# Fitting a minibinder to a Polynucleobacter helix-turn-helix protein

The site on this helix-turn-helix domain-containing protein, from an unclassified Polynucleobacter, mixed greasy and charged surfaces. A 78-residue minibinder had to cover exposed phenylalanine, leucine and methionine side chains while accommodating nearby carboxylates and lysines. All structures here were computed, so every effect on binding is a prediction, not a measurement.

Target sequence: MSKLPILGSLPKIQSFCEYSQSMDKEVSLKLSGLLFAINDHYINHLIRIYHLFEGDIECCIVLGEIAHYNARNVFSELTQERVMLSEFTSKFRGSNAHSISLSTGMPRETVRRKILKLEEMGYVEQDEKKQLRITHLPSIEFEDFSKESLELFMGLVKRLKKQDYL

Starting binder: MSSSVLFFLLMYTGDFDLLEAIIKAYREGDEDKARELVKELVKKHPSFKDILKILADFDDDEDDFLEFLLKVAEEFYS

Predicted starting complex, target first:
């Protein structure tokens, strides 16, 4: 009965190939689901920023650059170590229009206009060395936004862990 | 002390001078000064306690500084 030995060997070989392909497909689907969830979170966060700044996303970028530079300097002073966030954050050289223009790719003239707008709003000021500093006002006015941003992010992480994406 | 928690608190509050003073007092073992400064931070940032709870739930590892901040914040509202 040549069919029995061939069928036995062939089904085992076919099952191994199907198992191997199924494993690759399952990994690919899991990565796609993870990427979709992450992008959905980022898109929603961008929409919330868009409304918070009344469409002026560049103003938000400039404010964030100044805040990150300020916080990083204080952190390094307190701990004698650098924050290991990402290569992007390590590129911040200073809190002035030139440095922000280099790190963001925004034209220097555009950055200057956003800095002036932020100063008029009371969000940014200059110290004695002409370095830009955030004031206390953004944290007060953005308190609900920042709290919701953290809640949404931690909720995403918890959901991804429960669904074995992480 | 977790570096990630400290950096987040600097970014969240924007109150660099007060956080710096809290951390220095905490490291020097001046608990009374550290507690008073934390109470001032909680007054300035009404959501601070809620943020600390979120961070504590996320971090499975104990962070002595984060636990200190949360304890003082809870006592302030008790």
């Amino acid at each position: 009965m040549s069919k029995l030995p061939i069928l036995g060997s062939l089904p085992k070989i076919q099952s191994f190939c199907e198992y191997s392909q199924s494993m690759d497909k399952e990994v690919s689907l899991k990565l796609s689901g993870l990427l979709f969830a992450i992008n959905d979170h980022y898109i929603n966060h961008l929409i919330r920023i868009y409304h918070l700044f009344e469409g002026d996303i560049e103003c938000c970028i400039v404010l964030g650059e100044i805040a990150h530079y300020n916080a990083r300097n204080v952190f390094s002073e307190l701990t004698q170590e650098r924050v290991m966030l990402s290569e992007f954050t390590s590129k911040f050289r200073g809190s002035n229009a030139h440095s922000i223009s280099l790190s963001t790719g925004m034209p220097r003239e555009t950055v200057r206009r956003k800095i002036l707008k932020l100063e008029e709003m009371g969000y940014v000021e200059q110290d004695e060395k002409k370095q830009l500093r955030i004031t206390h006002l953004p944290s007060i006015e953005f308190e609900d936004f920042s709290k919701e941003s953290l809640e949404l992010f931690m909720g995403l992480v918890k959901r991804l862990k429960k669904q074995d994406y992480l | 002390m977790s570096s990630s928690v400290l950096f987040f608190l600097l970014m969240y509050t924007g109150d660099f001078d007060l956080l710096e003073a809290i951390i220095k007092a905490y490291r020097e073992g001046d608990e009374d000064k550290a507690r008073e400064l934390v109470k001032e931070l909680v007054k300035k940032h009404p959501s601070f306690k809620d943020i600390l709870k979120i961070l504590a739930d996320f971090d499975d590892d104990e962070d002595d500084f984060l636990e200190f901040l949360l304890k003082v914040a809870e006592e302030f509202y008790s």

Below, residues numbered under 60 belong to the binder, and all others to the target.

## His45→Leu

Due to His45→Leu, the predicted interaction was reinforced. The loop histidine had only grazed the target, whereas leucine packed against Ser139, Ile140 and Glu143, plausibly because a nonpolar side chain suited Ile140. Binder Ser47 lost its side-chain hydrogen bond to Glu143, but Tyr12 gained one, and Tyr12 and Gly14 made backbone hydrogen bonds with Ser139. This became the running best.

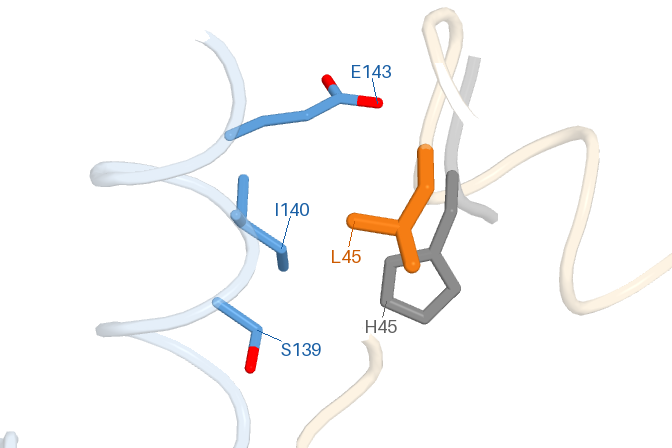
His45→Leu near target Ser139, Ile140 and Glu143, with the old side chain gray, the new one orange and target residues blue. These views use one predicted model apiece and draw its polar contacts as dashes; the discussion ignores those that don't recur across predictions.

## Phe7→Trp/Leu10→Ala

As a result of Phe7→Trp/Leu10→Ala, predicted affinity decreased sharply. In the first helix, tryptophan kept target Ala71 and Phe75 but traded Arg72 for His68, while alanine lost leucine's packing on Val74 and Phe75. Uncovering that hydrophobic patch was a likely cost, although the larger ring may have contributed.

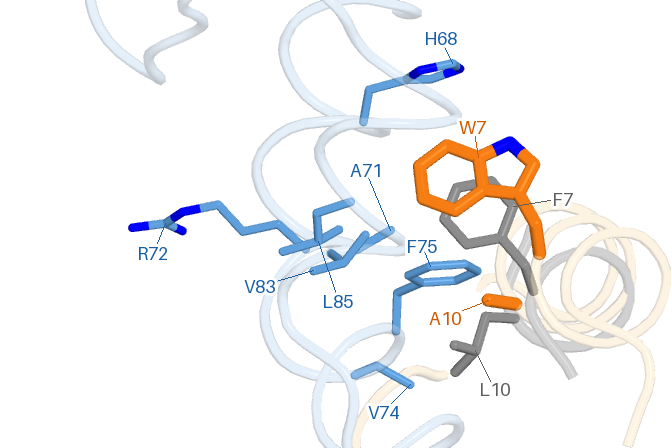
Phe7→Trp/Leu10→Ala near target His68, Ala71, Arg72, Val74 and Phe75.

## Ser3→Val/Ser47→Tyr

In silico, Ser3→Val/Ser47→Tyr greatly lowered affinity for the target. Ser3 had rested on target Phe75, and Ser47, in the fourth helix, on Glu143. The variant could not be placed reliably, leaving no new contacts to explain the loss.

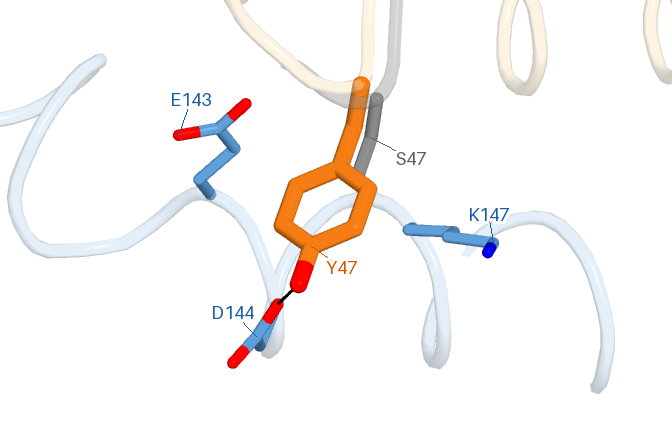
Ser47→Tyr near target Glu143, Asp144 and Lys147.

## Ser3→Phe/Phe58→Tyr

Due to Ser3→Phe/Phe58→Tyr, the modelled interaction was undermined. Phe3 extended its packing from target Phe75 to Val83 and Leu85, and Tyr58 kept Met154 while hydrogen-bonding to Lys158. However, binder Phe7 lost Phe75, and Asp15 lost a hydrogen bond to His136. The new contacts may have displaced more useful ones.

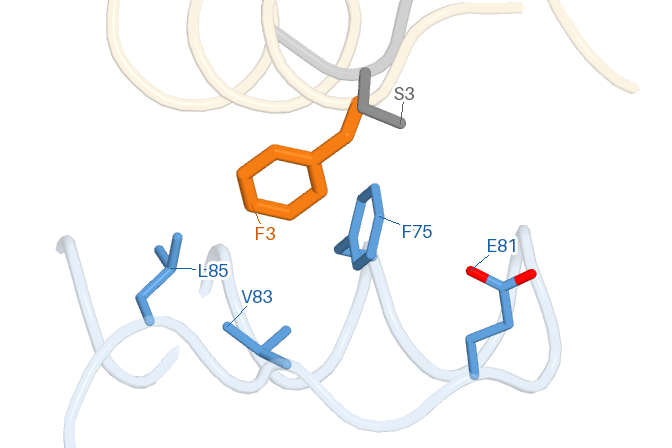
Ser3→Phe near target Phe75, Glu81, Val83 and Leu85.

## Ser47→Asn

As a result of Ser47→Asn, predicted affinity held about steady. Asparagine preserved the backbone hydrogen bond to target Glu143, touched Lys147 and hydrogen-bonded to Asp144. Polar contacts must repay the cost of shedding water, which may explain the lack of gain. Serine stayed.

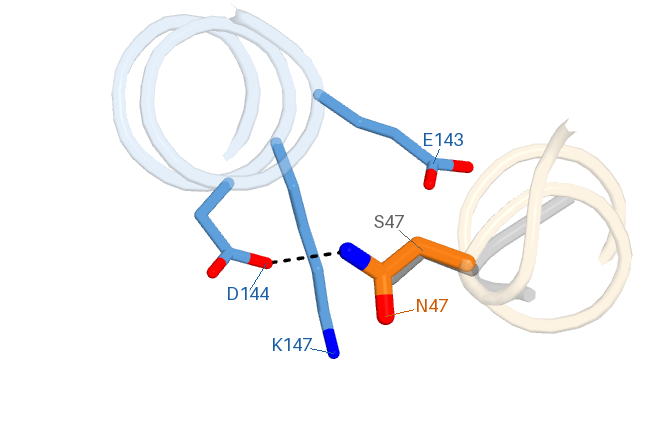
Ser47→Asn near target Glu143, Asp144 and Lys147.

## Leu10→Ile/Leu45→His

In silico, Leu10→Ile/Leu45→His lowered affinity for the target. Isoleucine retained target Val74 and Phe75 and added Ala71, but histidine gave up Ile140 and Glu143. The backbone hydrogen bonds from binder Tyr12 and Gly14 to Ser139 also disappeared. This mirrored the first variant, pointing to the returning histidine as the likelier cause.

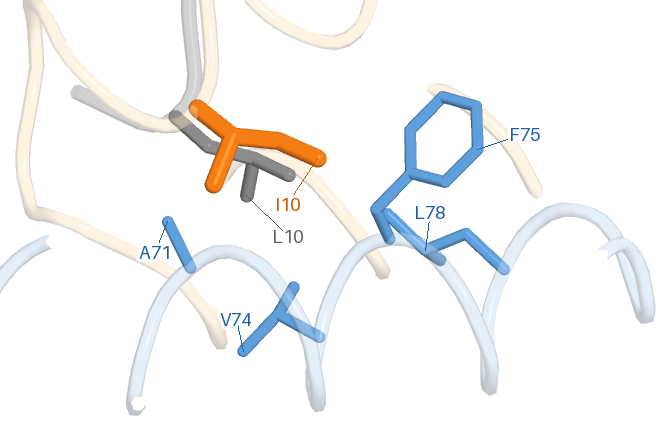
Leu10→Ile near target Ala71, Val74, Phe75 and Leu78.

## Phe16→Ala

Due to Phe16→Ala, the predicted interaction was weakened. From the second helix, the ring had spanned target Asn70, Ala71, Val74 and Ile134. Alanine reached only Val74, presumably leaving a largely nonpolar surface unfilled.

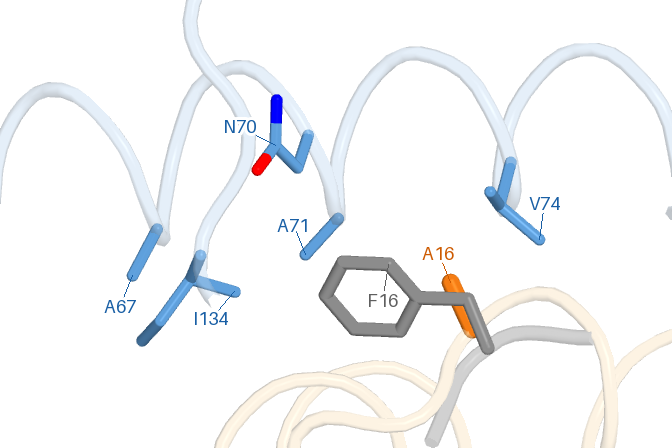
Phe16→Ala near target Asn70, Ala71, Val74 and Ile134.

## Ile23→Val/Ile51→Val

As a result of Ile23→Val/Ile51→Val, computed affinity increased. Each side chain shrank by one carbon. Val23 still touched target Leu78, now joined by binder Lys24, while Val51 kept Lys147 but lost Leu150. These contacts did not clearly explain the gain. Both valines entered the running best.

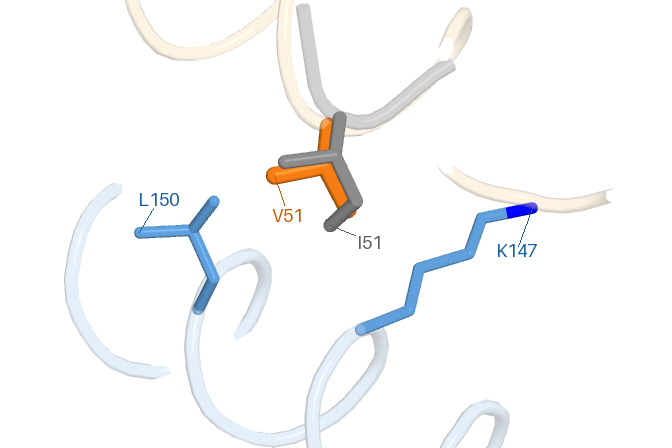
Ile51→Val near target Lys147 and Leu150.

## Phe16→Pro

In silico, Phe16→Pro reduced affinity for the target. Like alanine, proline retained only Val74, suggesting again that the site needed the ring's reach. Proline also constrains the backbone, which may explain why nearby Tyr12 and Gly14 lost their hydrogen bonds to target Ser139.

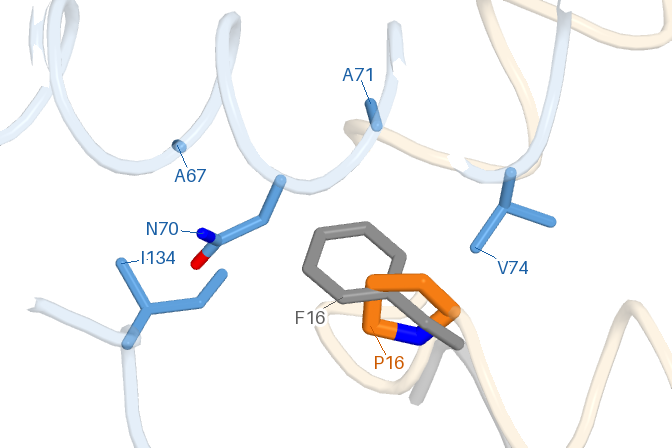
Phe16→Pro near target Asn70, Ala71, Val74 and Ile134.

## Thr13→Gln/Glu20→Met

Due to Thr13→Gln/Glu20→Met, the modelled interaction was severely undermined. Gln13 exchanged threonine's backbone hydrogen bond with target Ser139 for a bond to the backbone of Ala67. Met20 removed a like-charge pairing with Glu77 but lost Leu78. The binder shifted, separating its Ser3 from Phe75 and Phe7 from Ala71, and this disruption probably outweighed any electrostatic relief.

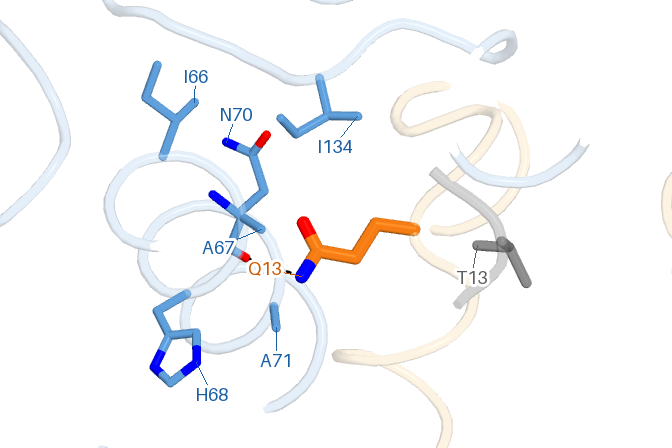
Thr13→Gln near target Ala67 and Ala71, with the old binder laid onto the new pose.

## Ser3→Leu/Phe48→His

As a result of Ser3→Leu/Phe48→His, predicted affinity fell steeply. Ser3 had packed on target Phe75, while Phe48, in the fourth helix, had only brushed Glu143. No dependable binding arrangement emerged, so contacts could not show which substitution was responsible.

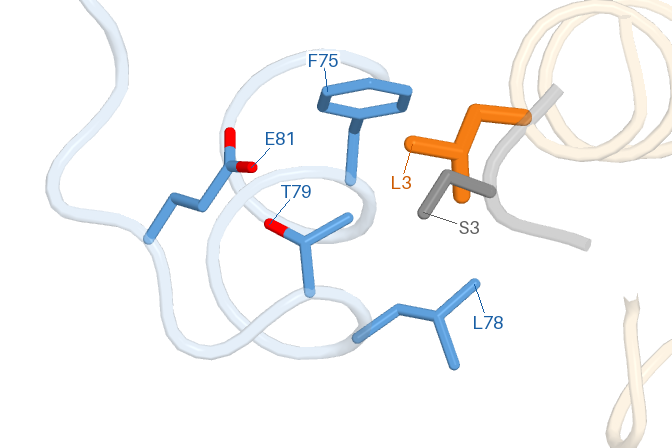
Ser3→Leu near target Phe75, Leu78, Thr79 and Glu81.

## Asp15→Asn/Val51→Ser

In silico, Asp15→Asn/Val51→Ser raised affinity for the target. The loop aspartate had no steady contact in the running best, whereas asparagine packed against target His136 and hydrogen-bonded to it. Ser51 only skimmed Lys147, where valine had packed, but binder Leu45 gained Ile140 and Ser47 bonded to Asp144. The neutral amide may have suited His136, though neither substitution was tested alone. Both were carried forward.

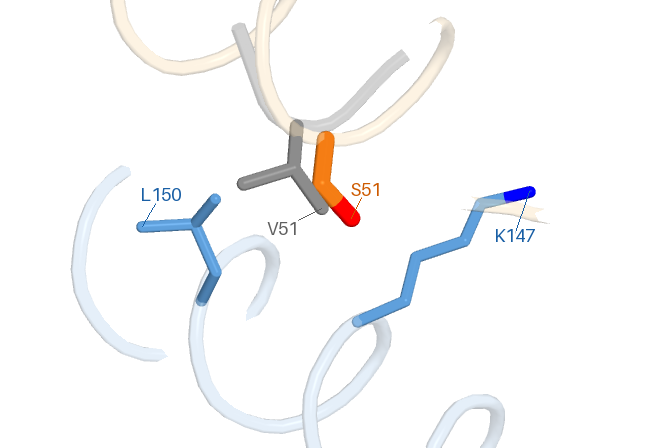
Val51→Ser near target Lys147 and Leu150.

## Glu20→Asp/Phe48→Leu

Due to Glu20→Asp/Phe48→Leu, the predicted interaction was greatly weakened. The shorter Asp20 kept target Leu78 and no longer crowded Glu77 with negative charge, while Leu48 retained the backbone hydrogen bond to Glu143. The contacts did not explain the loss. The binder's own fold may have suffered, since aspartate favors helices less than glutamate does.

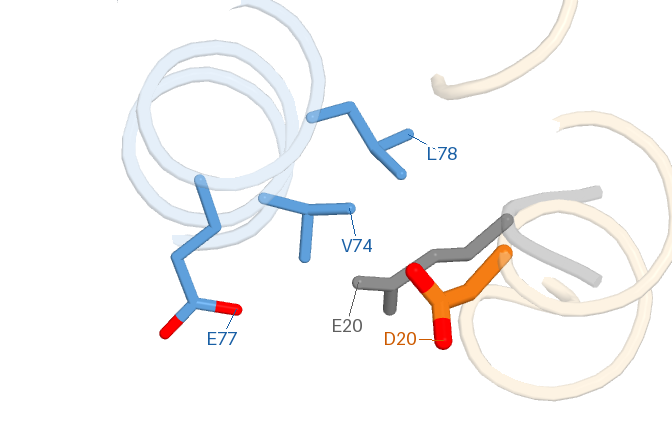
Glu20→Asp near target Val74, Glu77 and Leu78.

## Ser47→Asn in the updated binder

As a result of Ser47→Asn, computed affinity again barely moved. Serine already contacted target Glu143 and Asp144, so asparagine added only packing on Lys147. Either small polar residue apparently sufficed, and serine remained.

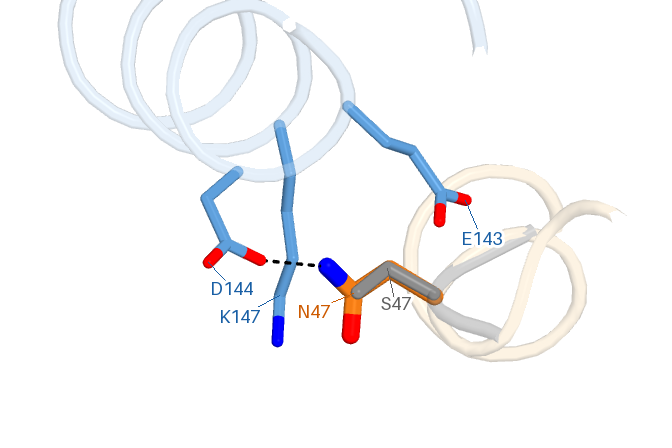
Ser47→Asn near target Glu143, Asp144 and Lys147.

## Ser3→Pro/Asp57→Glu

In silico, Ser3→Pro/Asp57→Glu sharply lowered affinity for the target. Proline kept target Phe75 but lacked the hydrogen bond serine now made to Glu81. Glu57 formed a salt bridge with Lys158, where aspartate had no steady contact. Meanwhile, binder Leu10 lost Ala71 and Tyr12 lost its bonds to Ser139 and Glu143, suggesting a poorly seated first helix.

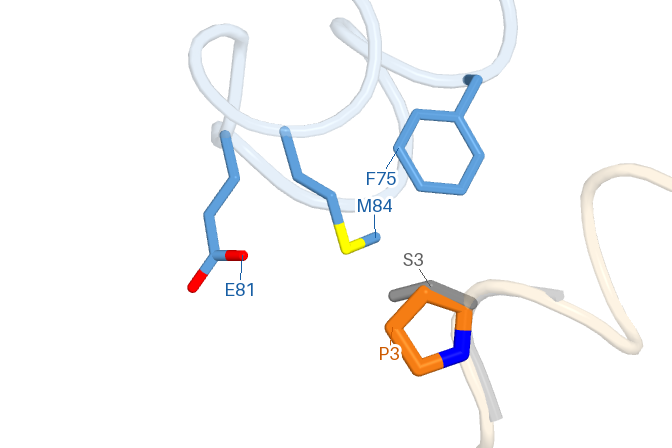
Ser3→Pro near target Phe75, Glu81 and Met84.

## Arg27→Lys/Phe48→Tyr

Due to Arg27→Lys/Phe48→Tyr, the modelled interaction was badly eroded. Arginine had hydrogen-bonded to the backbone of target Leu78, but lysine merely grazed Glu77 and Gln80, perhaps lacking the reach. Tyr48 lost the backbone hydrogen bond to Glu143, and binder Tyr12 also left that glutamate. Either substitution could have been responsible.

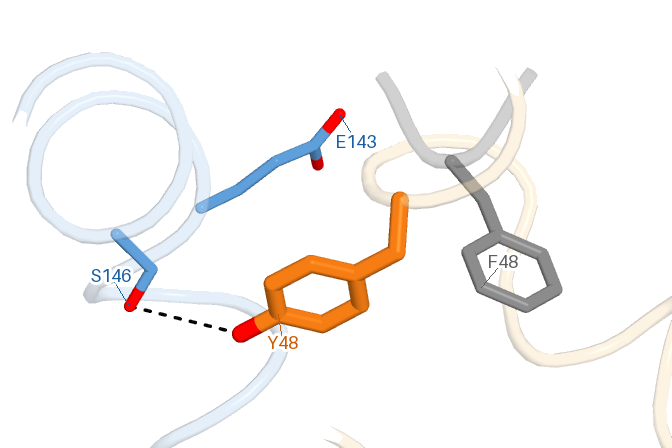
Phe48→Tyr near target Glu143 and Ser146.

## The resulting binder

The best design carried Asp15→Asn/Ile23→Val/His45→Leu/Ile51→Ser. It was predicted to bind far better than the starting binder, with a confidently modelled interface.

Final sequence: MSSSVLFFLLMYTGNFDLLEAIVKAYREGDEDKARELVKELVKKLPSFKDSLKILADFDDDEDDFLEFLLKVAEEFYS

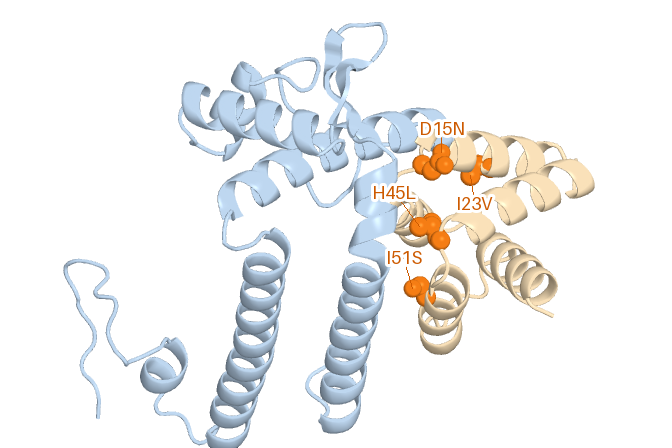
The final complex, with the target pale blue, the binder pale orange and side chains that differ from the start as orange spheres.

## What this target wants

The predictions favored broad hydrophobic coverage of target Ala71, Val74 and Phe75 by binder Phe7, Leu10 and especially Phe16, whose ring could not be traded for alanine or proline without cost. Binder Phe8, Ile54 and Phe58 covered the target's other nonpolar stretch, around Leu150 and Met154. Leucine was preferred to histidine at position 45, beside Ile140.

Polar contacts completed the modelled fit: backbone hydrogen bonds from binder residues 12 to 14 to target Ser139, Tyr12 with Glu143, Asn15 with His136, and Arg27 with the Leu78 backbone. Position 47 accepted serine or asparagine, and positions 23 and 51 tolerated smaller side chains.

The predictions argued against adding peripheral contacts at the expense of this network. Every variant that replaced Ser3, Glu20 or Phe48 fared worse, although each carried another substitution, so keeping those residues was the cautious choice rather than a demonstrated requirement.